The target is an EthD domain-containing protein from Bacillales.

Target sequence: MAKLIVIYEKPKDVEGFEKHYFGIHMPLARKFPKLTGASALRVVSAQNTDREPYLVVEAEFGSADDLRAALASAEGQAVTEDVANLIPFLHRPPVILIAE

Starting antibody Fv, numbered sequentially along the heavy (H:) and light (L:) chains: VH: EVQLQESGPSLVKPSQTLSLTCSVTGDSVAYNLWSWIRKFPGNKLEYMGYIFFNGRRNYHPSLKSRISITRDTSKNQYYLQLNSVTTEDTATYYCARNSMDYWGQGTSVTVSS VL: DIVLTQSPATLSVTPGDSVSLSCRASQSVSFLLHWYQQKSHESPRLLIKYADVLESGIPSRFSGSGSGTDFTLSINSVETEDFGMYFCQQKYNNGKTFGGGTKLEIK

Co-folded model of the target and the binder:
């Protein structure tokens, strides 16, 4: 099991961010090959950080190889390129983690 | 409001390097995805490549051996270099931001002896 | 290389007509197909992204459909401002190829 974890800080334009994320970005991400699970969790409390996390997104795959292949696919590249469309609404790029 | 403007020579000799600048206002080239596109005589468009906010570059396979896209965040500019040009590189060159939502005006480049 | 073939090359219509423009890909591009309008002496303008998603600020008379190899841009009740060139583009591979275009002109 492997996970792609993306942490967005509170946007400078929350309405614009959510419109694009839920209207465009999340539908693209659901088309990852071999995706076994996905969640988007609104952060309600954070401790020991000054980054003000807002949304935590997880995409799950059966193995690290499946995750790597998904990121390399045409669908995965479209998701990665679409992060650029979220940037105008954010103070800085999201944190992207690969975890097992 | 985001604005992009191309600048550079309008005439380049065969075998030379074409160098173009895209000046960006209203956004930062350190973020987003920044592209070059060209339009040939006869209205044919060609996507040339991009530079991504994390520094990754992606080029059209037919241009990969002679294209370079770079940026200078202190000047808020990004650049196209196309080596070894021929008359077939004569085109109008555009810079554009991510989903092609903001385009420059285009700059006409002729490659001729 | 992925080739996009647009048809017809030219479409002559009267304002008020409804039209469909075709884009056919030489291999599947999934849903990664986008549509642009370019008027004379202007830069291209994004109309439709990801086959069927209308770009913000584009009139609702424009719509897109299709997936895989066959895609359609529809204009319901053409207005005089709609005449110009229309291009499709695939973003499935690094070529990010444009089609040859369809000219929409007044009859």
């Amino acid at each position: 099991m492997a996970k792609l974890i993306v942490i967005y800080e509170k946007p400078k334009d929350v309405e614009g961010f959510e419109k694009h994320y839920f209207g465009i970005h999340m539908p693209l991400a659901r088309k990852f090959p071999k995706l076994t699970g996905a969640s988007a969790l609104r952060v309600v409390s954070a401790q020991n950080t000054d980054r003000e996390p807002y949304l935590v997104v997880e995409a799950e795959f059966g193995s690290a190889d499946d995750l790597r292949a998904a990121l390399a696919s045409a669908e995965g590249q479209a998701v990665t390129e679409d992060v650029a469309n979220l940037i105008p609404f954010l103070h800085r790029p999201p944190v992207i983690l690969i975890a097992e | 409001e985001v604005q992009l403007q191309e600048s550079g020579p309008s005439l380049v000799k065969p075998s030379q390097t074409l160098s173009l600048t895209c000046s960006v206002t209203g956004d930062s080239v350190a973020y987003n995805l920044w592209s070059w596109i060209r339009k040939f005589p006869g209205n044919k468009l060609e996507y040339m490549g991009y530079i991504f906010f994390n520094g990754r570059r992606n080029y059209h396979p037919s241009l990969k051996s002679r294209i370079s896209i770079t940026r200078d965040t202190s000047k808020n500019q990004y650049y196209l270099q196309l080596n070894s040009v021929t008359t077939e590189d004569t085109a109008t060159y555009y810079c554009a931001r991510n989903s092609m939502d903001y385009w420059g005006q285009g700059t006409s480049v002729t490659v001729s002896s | 290389d992925i080739v996009l073939t647009q048809s017809p090359a030219t479409l002559s219509v009267t304002p008020g007509d409804s039209v469909s423009l075709s884009c056919r890909a030489s291999q599947s591009v999934s849903f990664l197909l986008h549509w642009y309008q370019q008027k004379s002496h202007e830069s291209p303008r994004l109309l439709i992204k990801y086959a069927d998603v209308l770009e913000s600020g584009i009139p609702s008379r424009f719509s897109g459909s299709g997936s895989g190899t066959d895609f359609t841009l529809s204009i319901n009740s053409v207005e005089t401002e709609d005449f110009g060139m229309y291009f499709c583009q695939q973003k499935y591979n690094n070529g990010k190829t444009f089609g040859g275009g369809t000219k929409l002109e007044i009859k």

Every structure and every effect on binding described here was predicted by computation, and none was measured.

## Round 1: H:F52N

H:F52, in CDR-H2, lay against the target's helical residues T80, E81 and A84. Replacing it with asparagine made no appreciable difference to predicted binding, and the starting design was kept.

The smaller side chain only grazed A84. H:Y31 and H:F53 lost touch with target P93, and H:N98 lost its hydrogen bond to the A84 backbone. Meanwhile, H:L33 and H:F53 settled against A84 and L:S30 formed a hydrogen bond with target E75, which may have compensated.

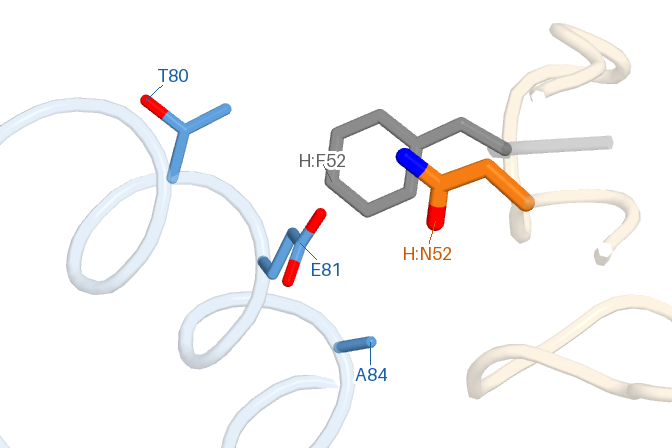
H:F52N beside target T80, E81 and A84, with the old side chain in gray, the new one in orange and target residues in blue. In every panel, a dashed line is a polar contact in that particular model; the description keeps to bonds found in a majority of the models.

## Round 2: H:N98R

In CDR-H3, H:N98 rested on target A84 and hydrogen-bonded to its backbone. Arginine here was expected to hurt badly and was dropped.

The variant could not be placed reliably on the target. Asparagine's short amide suits a close approach to a helix backbone, and the much longer, charged arginine probably had no room.

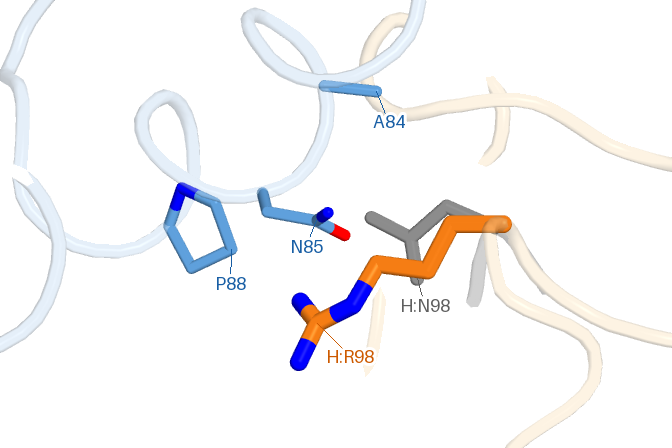
H:N98R with target A84, N85 and P88.

## Round 3: L:V53I

L:V53 in CDR-L2 made a hydrophobic contact with target I24. The predicted effect of isoleucine was neutral, so the starting design stood.

Isoleucine touched the same residue and reached no others. Either branched side chain seemed adequate for this contact.

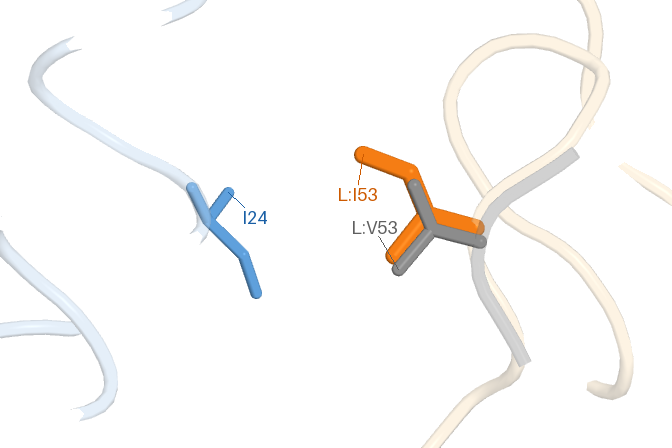
L:V53I next to target I24.

## Round 4: L:L32P

The CDR-L1 leucine L:L32 sat against target A74 and A78. Proline brought a large predicted loss and was not kept.

No dependable binding pose emerged. Small alanines leave room for a leucine to nestle against their helix. Proline has less reach and restricts the backbone, so it may have both removed that packing and distorted the loop.

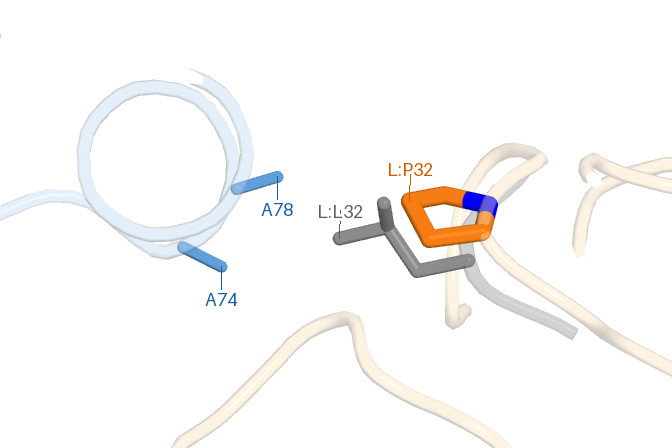
L:L32P overlaid on the earlier design's pose, with target A74 and A78.

## Round 5: L:F31T + L:N94K

L:F31 in CDR-L1 leaned on target L28 and K31, while L:N94 in CDR-L3 only brushed target Q77. Together the mutations gave a predicted gain, and this became the best design so far.

L:T31 barely reached K31, and L:K94 had no consistent partner. L:Y50 gained packing against target D82, while H:Y31 lost its contact with I87 and L:L32 its contact with A74. These changes did not readily explain the gain. Removing the bulky ring may have let the light chain settle differently, but neither mutation was tried alone.

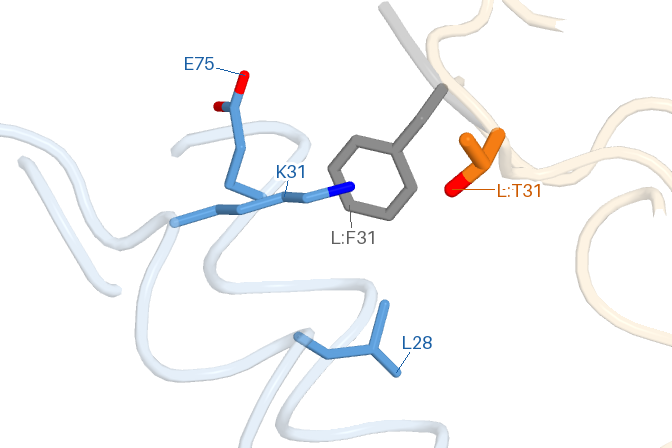
L:F31T with target L28, K31 and E75.

## Round 6: L:L32S + L:Y50I

L:L32 now rested on target A78. L:Y50, in CDR-L2, packed against I24, L28 and D82 and also hydrogen-bonded to D82. The pair was expected to hurt severely and was discarded.

The bound arrangement became uncertain. Serine offers little hydrophobic surface, and isoleucine lacks tyrosine's broad ring and hydroxyl. Either change, or both, could have undermined the light chain's hold.

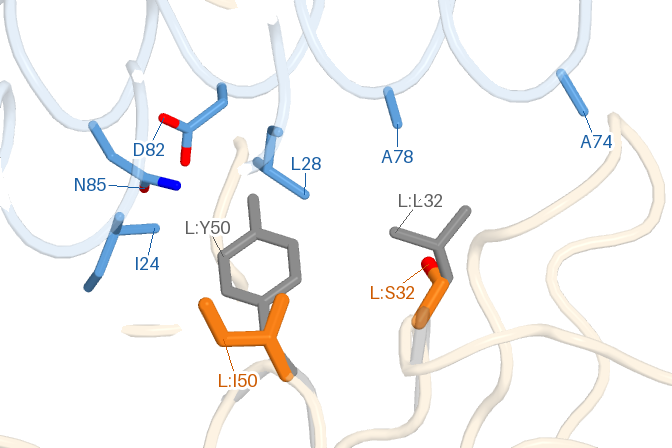
L:Y50I and L:L32S overlaid on the earlier design's pose, near target I24, L28, A78 and D82.

## Round 7: H:N32G

H:N32 in CDR-H1 made only glancing contact with target A84, I87 and P88. Glycine was expected to help, and it joined L:F31T + L:N94K in the best design so far.

Glycine itself only skimmed A84 and I87. Elsewhere, H:S99 gained a backbone hydrogen bond to target N85 and H:F52 regained packing on E81, although H:F53 lost contact with I87. Removing a polar side chain from beside a nonpolar patch, or freeing the loop backbone, may have let the neighbors fit better.

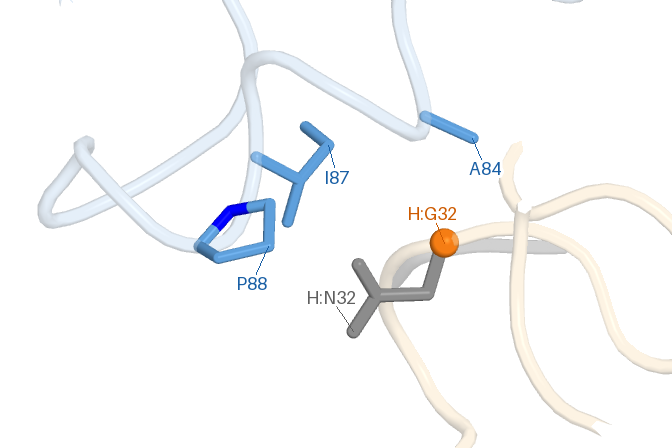
H:N32G facing target A84, I87 and P88.

## Round 8: H:F52N + L:V53I

H:F52 covered target T80, E81 and A84, and L:V53 touched I24. Combining these earlier mutations on the best design so far produced a large predicted loss, and neither was carried forward.

L:I53 still met I24, but H:N52 hardly touched A84, and L:Y50 lost a hydrogen bond it had been making to target N85. Each mutation had been neutral on the starting design. The compensating contacts of round 1 did not appear, so the ring may have mattered more in this background, though the pairing left the cause unresolved.

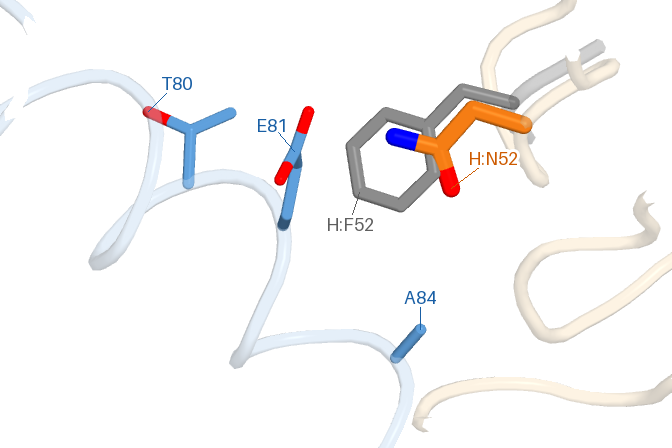
H:F52N alongside target T80, E81 and A84.

## Round 9: H:Y31M + L:Y92N

H:Y31 in CDR-H1 lay on the target's loop residues R92 and P93, and L:Y92 in CDR-L3 lay on A74. Exchanging both tyrosines was expected to hurt greatly, so they stayed.

Methionine kept the loop contacts and added I87, whereas L:N92 only grazed A74 and Q77. L:L32 regained A74 and L:N93 hydrogen-bonded to the backbone of target A72, but the bond from L:Y50 to N85 disappeared. The new contacts may have been poor substitutes for broad, rigid rings; which tyrosine mattered more was not established.

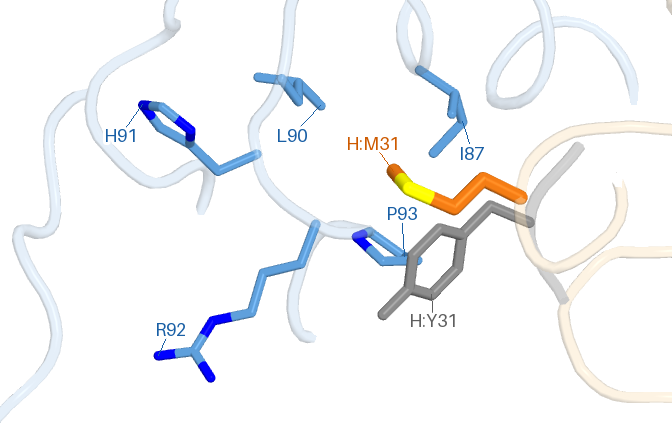
H:Y31M with target I87, R92 and P93.

## Round 10: H:F53W

H:F53 in CDR-H2 packed against target V83 and P93. Tryptophan left predicted binding essentially unchanged and was not adopted.

The larger ring kept those partners and also reached A84 and I87. This nonpolar patch apparently had room for more bulk without rewarding it.

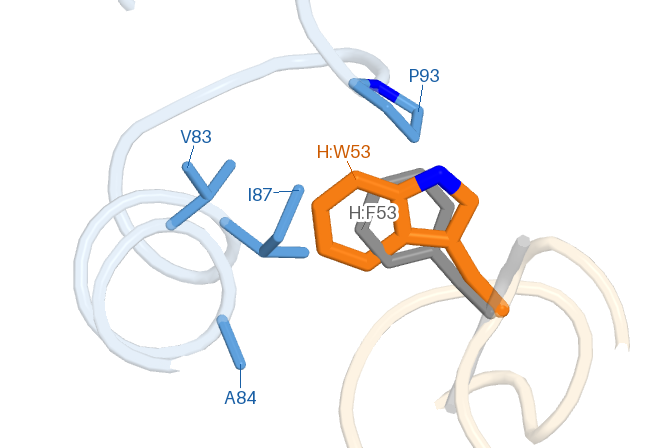
H:F53W among target V83, A84, I87 and P93.

## Round 11: H:G32D + H:R56K

H:G32 lay just within reach of target A84 and I87, and H:R56 in CDR-H2 lightly touched Q77 and T80. The result was a steep predicted loss, and the pair was rejected.

The complex had no trustworthy pose. Aspartate would put a charge beside the nonpolar patch where removing asparagine had been favorable. That made it a likelier cause than the conservative change to lysine, though the two were not separated.

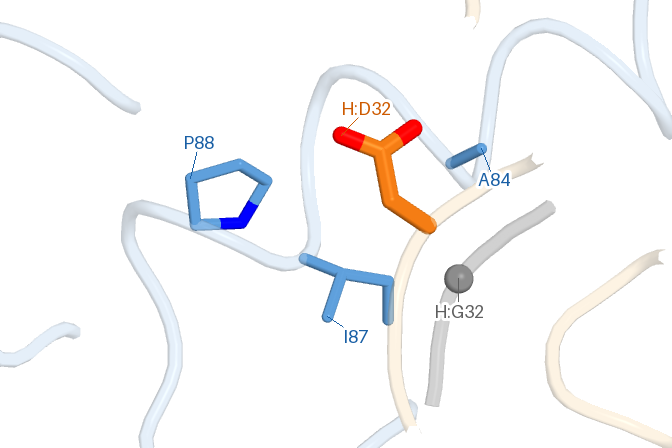
H:G32D near target A84, I87 and P88.

## Round 12: H:F52N + L:D52S

H:F52 still spanned target T80, E81 and A84, while L:D52 in CDR-L2 had no lasting target contact. These mutations were expected to hurt substantially and were set aside.

H:N52 again retained only a faint contact with A84, and L:S52 found no partner. The resemblance to round 8 pointed to the missing phenylalanine in this background, although an indirect effect of the serine remained possible.

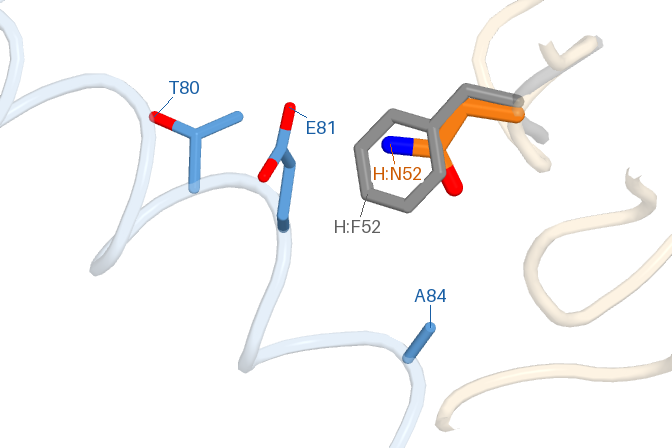
H:F52N shown with target T80, E81 and A84.

## Round 13: H:F53Y + L:S30D

H:F53 rested on target V83 and P93, and L:S30 in CDR-L1 barely met target K31. Neither a gain nor a loss was predicted, and the best design so far stayed in place.

Tyrosine kept P93 but traded V83 for I87. L:D30 packed against K31 and formed a salt bridge with it, while H:F52 lost its packing on E81. The changes may have canceled out, or the salt bridge may have added little, as is common where water competes for the charges.

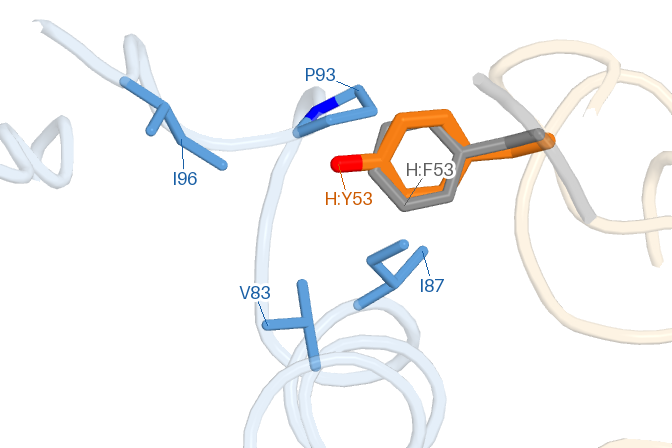
H:F53Y with target V83, I87 and P93.

## Round 14: H:F52H

This round changed only H:F52, the ring over target T80, E81 and A84. A large predicted loss followed, and phenylalanine was retained.

The histidine variant had no well-defined pose. Histidine is aromatic but smaller and more polar, which suggested that the best design so far needed a broad nonpolar face here, even though the starting design had tolerated asparagine.

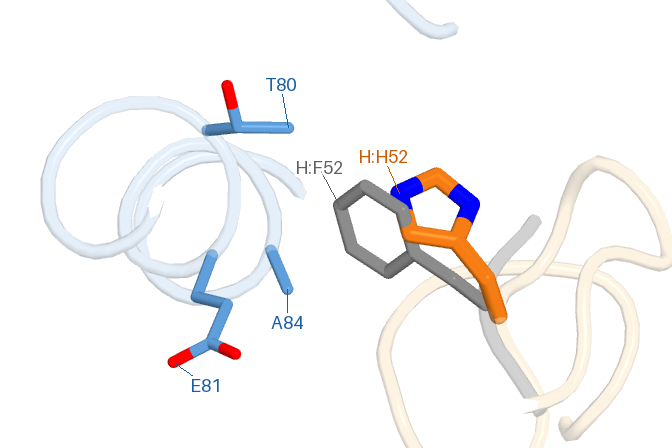
H:F52H beside target T80, E81 and A84.

## Round 15: L:N93D

L:N93 in CDR-L3 made no persistent contact with the target. Aspartate was predicted to bind about as well and was not taken forward.

It also found no partner, which probably explained why the charge was tolerated. H:F52 lost its packing on target E81 without evident cost.

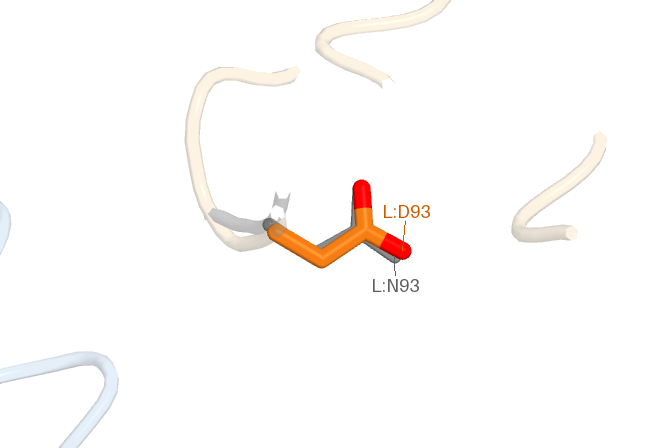
L:N93D, with no target residue close enough to be drawn.

## Round 16: L:S30Y + L:Y50K

L:S30 lay at the fringe of target K31. L:Y50 packed on I24 and L28 and hydrogen-bonded to D82 and N85. The combination was expected to hurt heavily and was not kept.

Its position on the target could not be modelled with confidence. Lysine might in principle pair with D82, but it cannot reproduce tyrosine's flat hydrophobic face. As in round 6, losing L:Y50 was a plausible cause, though crowding by the new L:Y30 could have contributed.

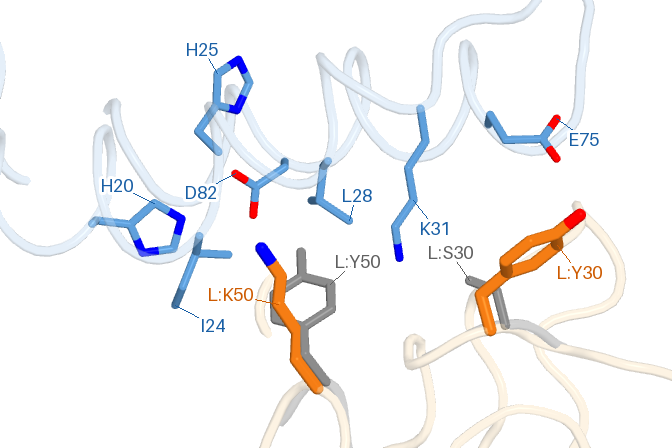
L:Y50K and L:S30Y overlaid on the earlier design's pose, near target I24, L28, K31 and D82.

## The final design

The best design overall was that of round 7, carrying H:N32G + L:F31T + L:N94K. It showed a large predicted gain over the start and a confidently modelled interface.

Final sequence: VH: EVQLQESGPSLVKPSQTLSLTCSVTGDSVAYGLWSWIRKFPGNKLEYMGYIFFNGRRNYHPSLKSRISITRDTSKNQYYLQLNSVTTEDTATYYCARNSMDYWGQGTSVTVSS VL: DIVLTQSPATLSVTPGDSVSLSCRASQSVSTLLHWYQQKSHESPRLLIKYADVLESGIPSRFSGSGSGTDFTLSINSVETEDFGMYFCQQKYNKGKTFGGGTKLEIK

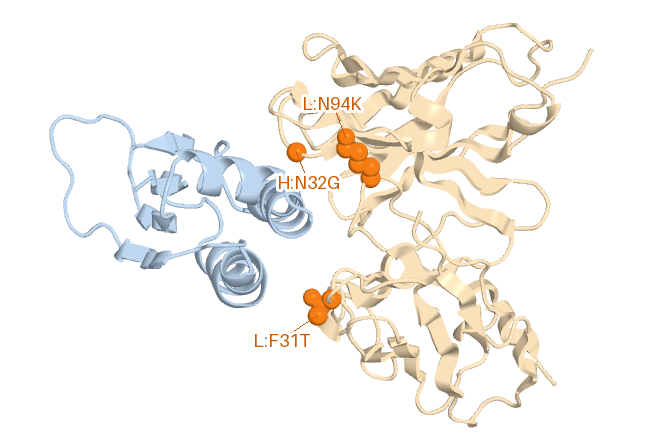
The whole final complex, with the target in pale blue, the binder in pale orange and side chains that differ from the start as orange spheres.

## What the predictions favor

The modelled interface centered on the target's helical stretch from A74 to P88, flanked by I24 and L28 and by the loop residues R92 and P93. Along that stretch, the predictions favor phenylalanine at H:52 over T80, E81 and A84, a short amide at H:98 for the A84 backbone, and leucine at L:32 against A78. Glycine was preferred at H:32, facing A84 and I87. H:L33, H:Y50 and L:K96 met E81 through packing, a hydrogen bond and a salt bridge, and H:S99 bonded to N85, but these positions were never varied.

On the flanks, the predictions favor keeping L:Y50, which combined hydrophobic packing with hydrogen bonds to D82 and N85, along with H:Y31 and L:Y92. The evidence for these tyrosines came only from paired mutations, as did that for L:T31 and L:K94. H:53 accepted different aromatics, L:53 valine or isoleucine, and L:93 a negative charge.

The changes to avoid are arginine at H:98, proline at L:32, smaller polar residues at H:52 and probably a charge at H:32. Extra contacts alone did not bring a predicted gain, and a mutation that looked harmless in one background could not be assumed harmless in another.